Scientist: The target is a nuclear transport factor 2 family protein from Alcaligenaceae: MPTSIPYSQCAQAIAHFYLSLDQGDTEGLLSCVAPDTVWLRQGKTLTGPAEIRAALAERNPDRITSHQYSNLQVTMEDATTASAVYYLTVYDNQHPSGGLQLKTILRSKDTFSLRGELWVLTHKRSKKHL

The starting design is a 66-residue minibinder: SDAEFAEDFRRRLQEEAARAKDDDDGNGNGSLADFDDPEVDRQWRRYVRYVVAEKASSSSSASSSQ

This is the structural model for those sequences.
Amino acid sequence: MPTSIPYSQCAQAIAHFYLSLDQGDTEGLLSCVAPDTVWLRQGKTLTGPAEIRAALAERNPDRITSHQYSNLQVTMEDATTASAVYYLTVYDNQHPSGGLQLKTILRSKDTFSLRGELWVLTHKRSKKHL
Amino acid sequence: SDAEFAEDFRRRLQEEAARAKDDDDGNGNGSLADFDDPEVDRQWRRYVRYVVAEKASSSSSASSSQ
């Protein structure tokens, strides 16, 4: 029997995560996170809201970012586990000439688990594309 | 055991993070970030499954009850 792919819930969660990050909306970002969510960020593993909050608090307040995902593909690993793979294009303003300029392109993989009626982010990791 | 694997995996991640502090923003550059490597992906799946199971069994929370 085909299992319904949770594309819309995954896409919305991914979009909400990065919009919150770019807006400095820590509470918005943490609403996408469960106590057991593992995020591999900048070479570090962050588990759960407290570690993620602490890491976001260390972010340079003058840094402006835009994280844009594309080519999202969601596949079922089993009835309660989905993988979301996408490109993550990052712009920031840290270039000496100013303005928002391309920083990097990443390949990202998010894992979502079905808990009740919700697909919950359990793992997020990225690697350089370039 | 899964607990021993998870402790070792966390240690290896911490070691890679220490070497990667000059790394690019928002990405993993160490060998454990390479989810295209099937062995790396299997280790991450094992680790995440353990974290999920551990959090579920300790949902009483390591609370500040005392």

How does it sit?

Colleague: All structures and effects on binding here are computed predictions, not laboratory measurements. Between two binder helices runs an acidic loop, whose Asp34, Phe35 and Asp36 lie against target strands bearing Arg107, Lys109, Arg125 and Lys127. The second helix adds salt bridges through Asp41 and Arg45, and rests Trp44 on the target's Leu40, His123 and Arg125.

Scientist: What does D36R do in the binder's loop?

Colleague: It ranks worse than the start. Aspartate pairs with the target's Arg107 and Lys127, whereas the mutant cannot be placed reliably. Charge repulsion may contribute.

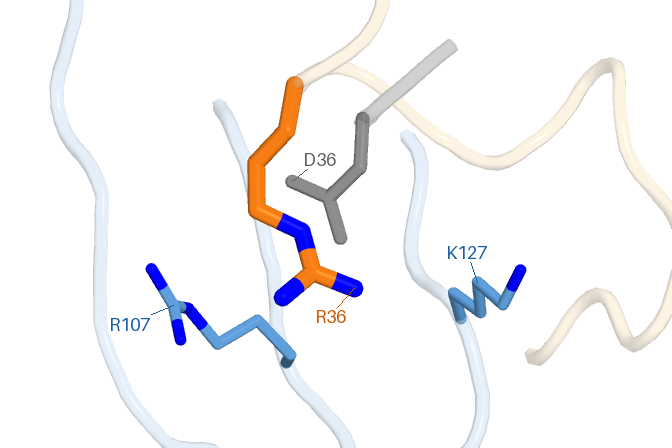
D36R beside target Arg107 and Lys127, with the old side chain gray, the new one orange and target residues blue. Only one of the repeated predictions is pictured each time, with dashes for its possible hydrogen bonds; the text goes by what most predictions agree on, which may be fewer bonds.

Scientist: And L13F, in the first helix?

Colleague: The ranking hardly moves. Leucine grazes the target's Gly43 and Thr45. The larger ring packs against both, plus Leu40 and Lys44, but that extra contact brings no evident benefit.

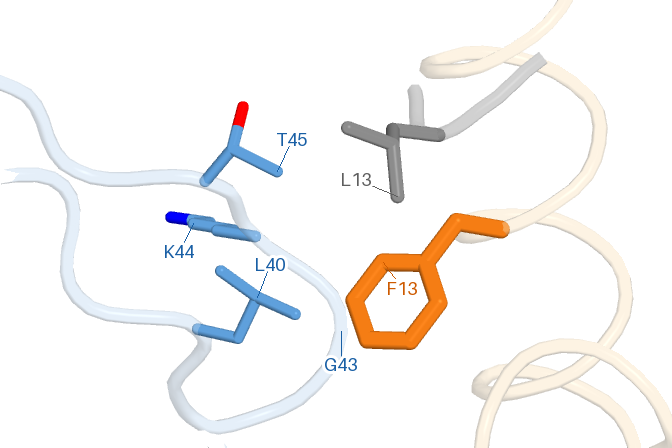
L13F with target Leu40, Gly43, Lys44 and Thr45.

Scientist: What about D36I?

Colleague: It is predicted to destabilize the complex, and no dependable pose emerges. Isoleucine cannot form salt bridges with the target's Arg107 and Lys127, suggesting that losing the acid is costly even without reversing the charge.

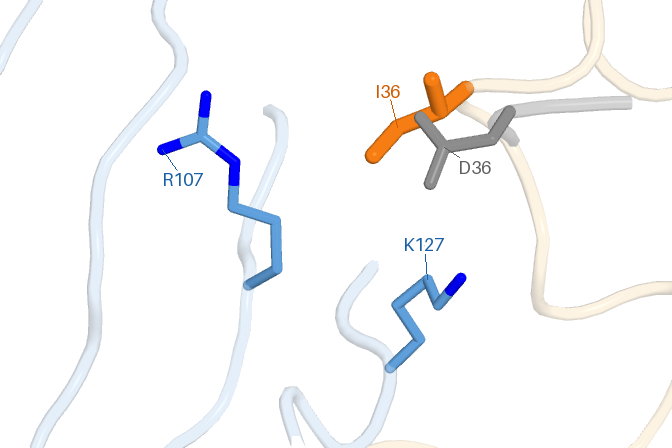
D36I with target Arg107 and Lys127.

Scientist: How does the nearby D34Y fare?

Colleague: This mutant ranks worse. A bulky, neutral ring replaces the acid that pairs with the target's Lys127, and the binder's placement becomes uncertain.

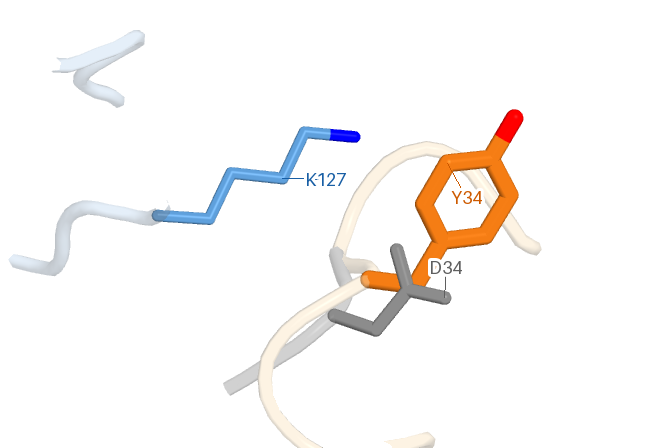
D34Y with target Lys127.

Scientist: And V51I, in the second helix?

Colleague: Predicted binding is about the same. Valine rests on the target's Asp36 and Val38, while isoleucine only brushes them and Thr47. Snug packing here seems dispensable.

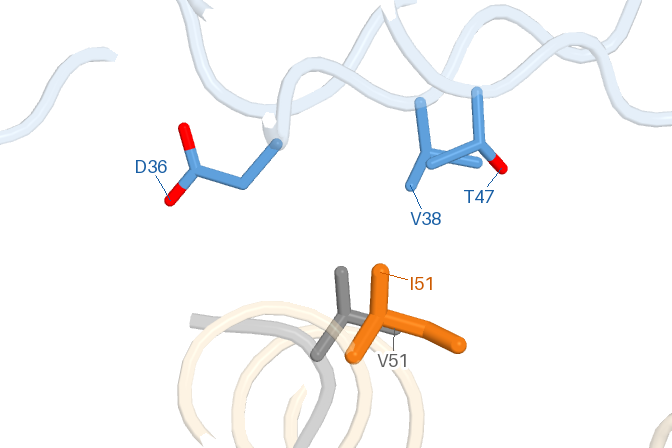
V51I with target Asp36, Val38 and Thr47.

Scientist: What happens with F35H in the loop?

Colleague: It ranks roughly level with the start. Phenylalanine lies across target residues 107 to 109 and 125 to 127. Histidine keeps most of that packing and hydrogen-bonds to the target's Arg107 backbone, so another flat ring apparently serves.

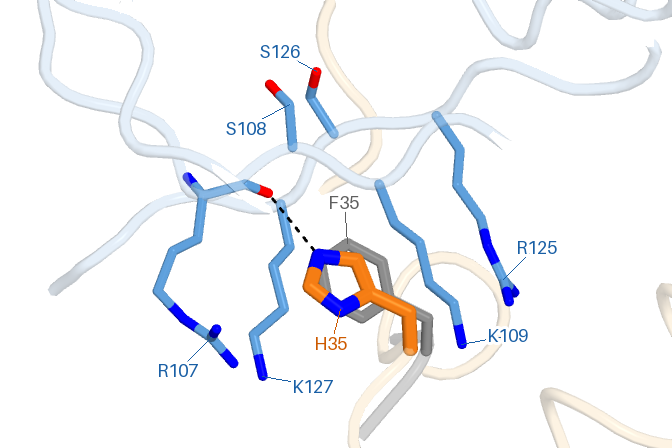
F35H with target Arg107, Ser108, Lys109, Arg125, Ser126 and Lys127.

Scientist: And D34P?

Colleague: There is little change in rank. Proline gives up the salt bridge to the target's Lys127 and leans on Arg125. New contacts elsewhere may compensate, including a bridge from binder Asp25 to target Arg59, although binder Asp41 loses target Lys109.

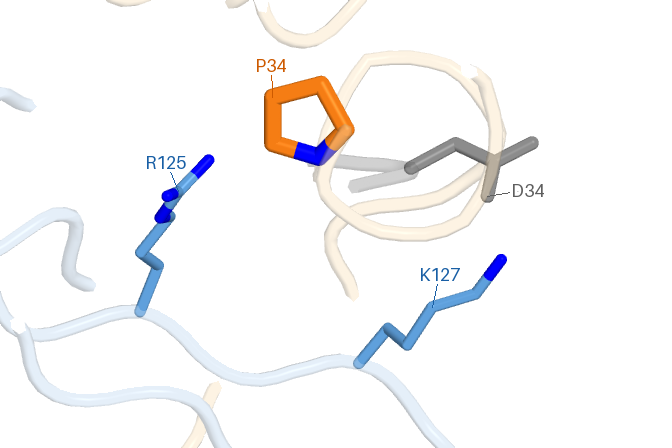
D34P with target Arg125 and Lys127.

Scientist: What about G28S, earlier in the loop?

Colleague: Predicted stability is essentially unchanged. Glycine skims the target's Ser126, Lys127 and Lys128, and serine skims only Lys128, so little contact is at stake.

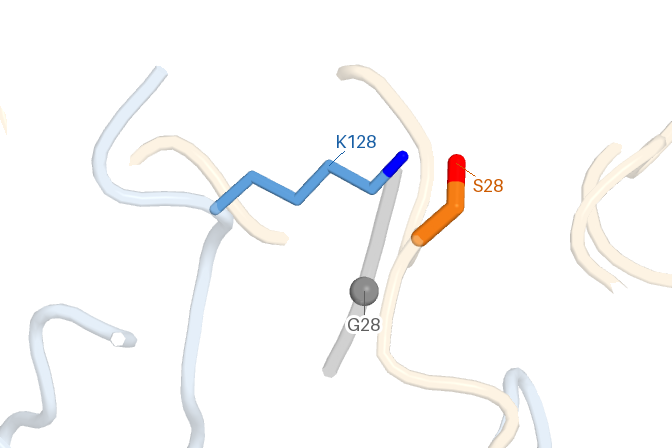
G28S near target Lys128, with the old binder laid onto the new pose.

Scientist: And E16K, in the first helix?

Colleague: That mutation is predicted to diminish binding, and leaves no trustworthy pose. Binder Glu16 has no consistent partner on the target, so the contacts don't explain this.

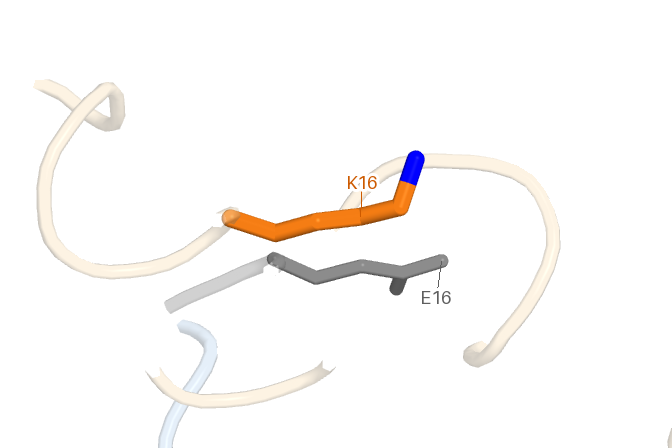
E16K, with no target residue close enough to draw.

Scientist: What does D41Q do in the second helix?

Colleague: It ranks worse. Aspartate bridges the target's Lys109 and Arg125, while the mutant has no reliable placement. A neutral amide probably cannot replace that charge attraction.

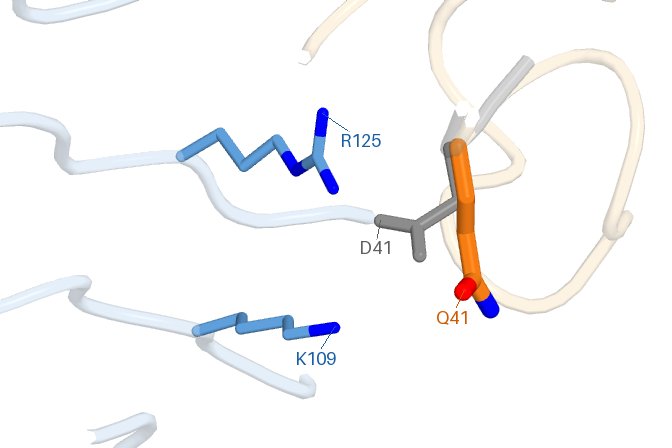
D41Q with target Lys109 and Arg125.

Scientist: And A33V, in the loop?

Colleague: It ranks far better and becomes the current lead. Alanine only grazes the target's Leu40, Ser126 and Lys127, whereas valine packs against Lys127. Binder Asn27 also gains hydrogen bonds to the target backbone at Leu40 and Gln42. The branched side chain may brace the loop against the lysine's hydrocarbon stem.

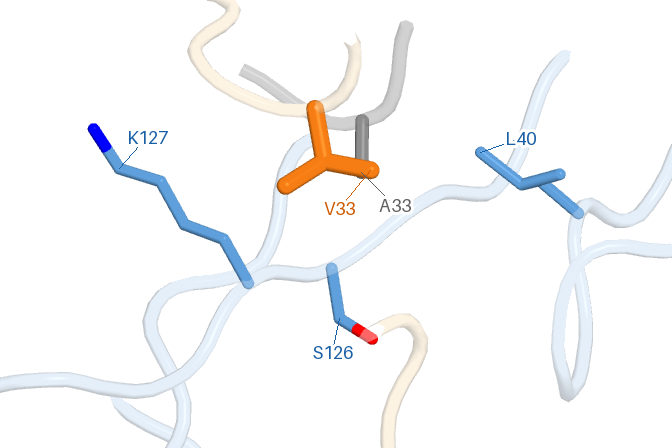
A33V with target Leu40, Ser126 and Lys127.

Scientist: With Val33 carried forward, what does D36P do?

Colleague: It is predicted to destabilize the complex greatly. The salt bridges to the target's Arg107 and Lys127 give way to glancing contact. As with arginine and isoleucine, the missing acid is a likely cause.

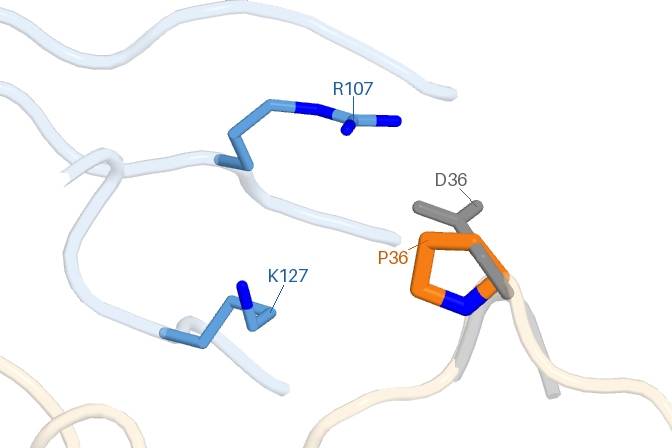
D36P with target Arg107 and Lys127.

Scientist: And D34P, now on the current lead?

Colleague: This time it ranks far worse. Proline again trades the target's Lys127 for Arg125, but binder Phe35 and Trp44 both lose their packing against that arginine. Perhaps the loop containing Val33 has less freedom to accommodate a rigid neighbour.

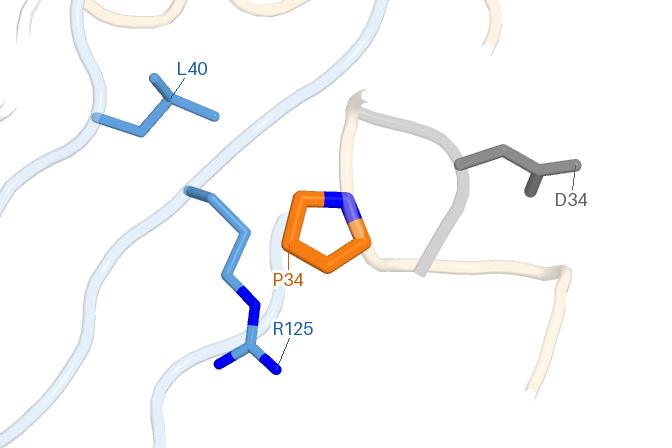
D34P near target Leu40 and Arg125, with the old binder laid onto the new pose.

Scientist: What about D41E?

Colleague: It is predicted to boost binding, so the current lead becomes A33V/D41E. In the A33V design, Asp41 bridges only the target's Arg125. Glutamate reaches Lys109 too, plausibly because it carries the same charge one carbon farther out. Binder Asp22 also gains a bridge to target Lys128, though binder Phe35 sheds some packing.

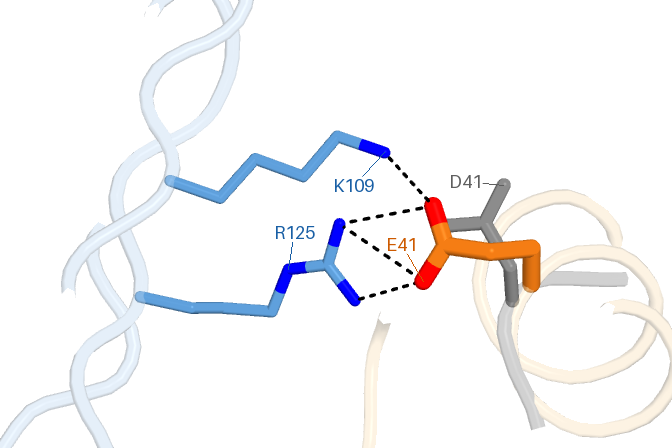
D41E with target Lys109 and Arg125.

Scientist: How does A17V fare in the first helix?

Colleague: It ranks far below the current lead. Alanine sits against the target's Gln42, and valine touches both Gln42 and Gly43. The contacts offer no clear explanation, though valine generally suits helices less well.

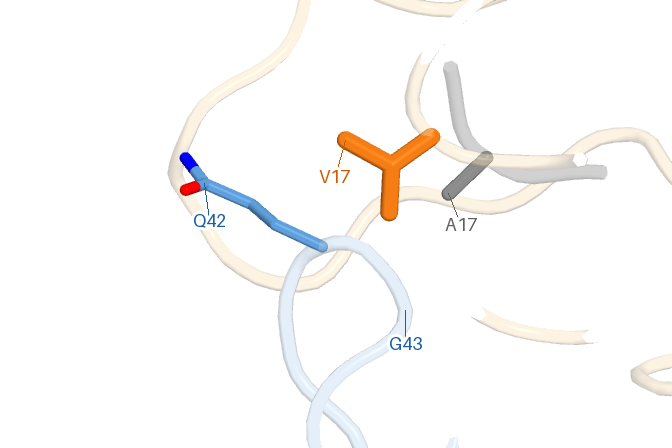
A17V with target Gln42 and Gly43.

Scientist: And V33L, back in the loop?

Colleague: Predicted binding diminishes sharply. Leucine scarcely meets the target's Lys127, where valine packs, and binder Phe35 loses its hold on that lysine too. Shape seems to matter beyond hydrophobicity.

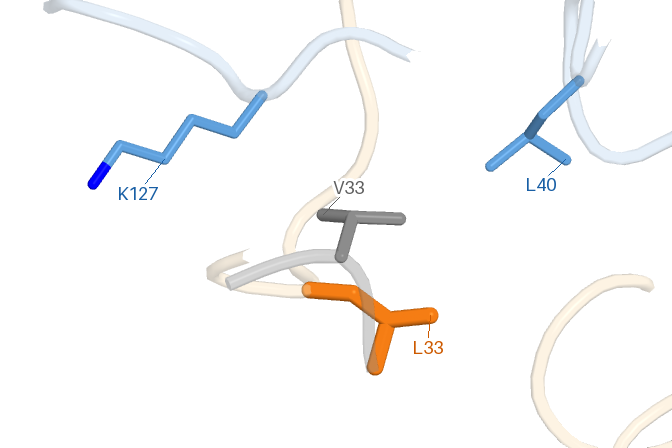
V33L with target Leu40 and Lys127.

Scientist: What about V33Q?

Colleague: A large destabilization is predicted. Glutamine settles against the target's Leu40 instead of Lys127, and binder Gly26 loses its backbone hydrogen bond with target Gln42. The longer, polar side chain may shift the loop.

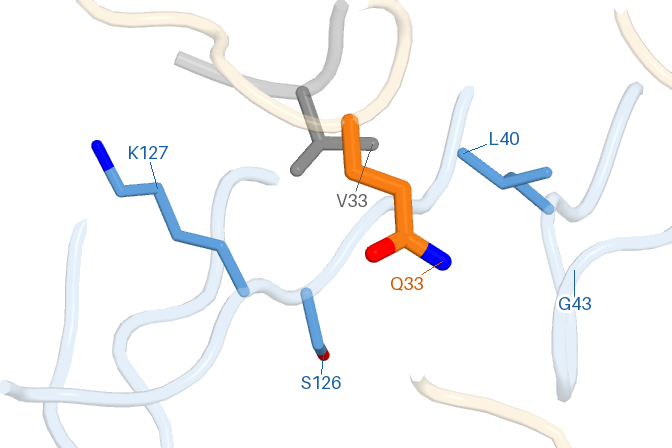
V33Q with target Leu40, Gly43, Ser126 and Lys127.

Scientist: And E41Q, in the second helix?

Colleague: The mutant ranks far worse, with no dependable pose. Glutamine is nearly glutamate's size but cannot form its salt bridges with the target's Lys109 and Arg125, which points to charge as the requirement.

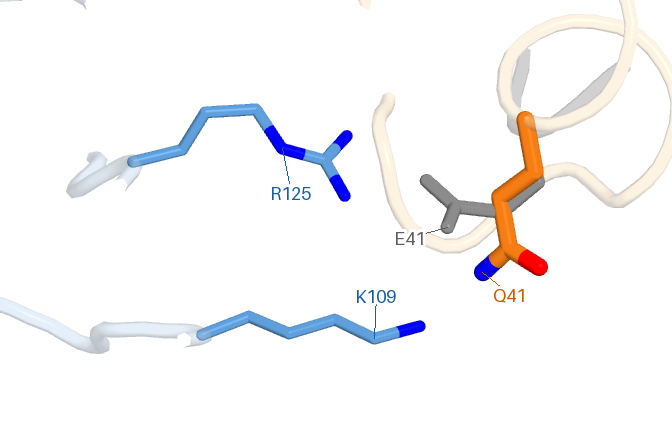
E41Q near target Lys109 and Arg125, with the mutant laid onto the earlier design's pose.

Scientist: Which design is best overall?

Colleague: A33V/D41E, which ranks far better than the start and has a confidently predicted interface: SDAEFAEDFRRRLQEEAARAKDDDDGNGNGSLVDFDDPEVERQWRRYVRYVVAEKASSSSSASSSQ

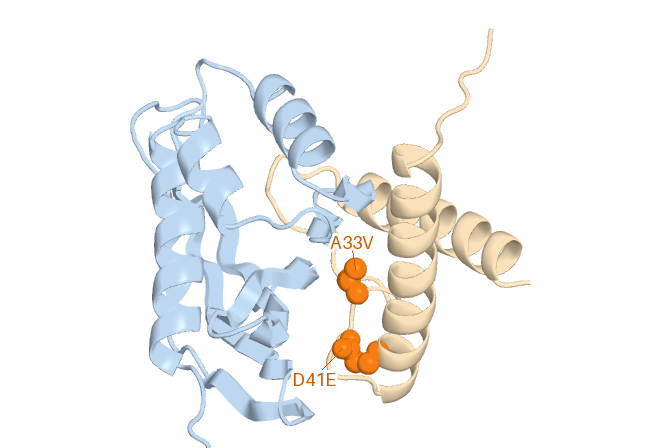
The final complex, with the target pale blue, the binder pale orange and the A33V/D41E side chains as orange spheres.

Scientist: So what does this target want from a binder?

Colleague: The predictions favor acids facing its basic strands: binder Asp34 at target Lys127, Asp36 at target Arg107, and Glu41 spanning target Lys109 and Arg125. They also favor compact, branched valine at binder position 33 and a flat ring at 35, where histidine matches phenylalanine in the starting design. The binder's Asn27 hydrogen bonds, Trp44 packing and Arg45 bridge to target Glu77 also support the modelled interface, though no mutation tests them.

The predictions argue against removing those acids, putting longer side chains at binder position 33, or placing proline beside Val33. In the first helix, they favor keeping Glu16 over lysine and Ala17 over valine.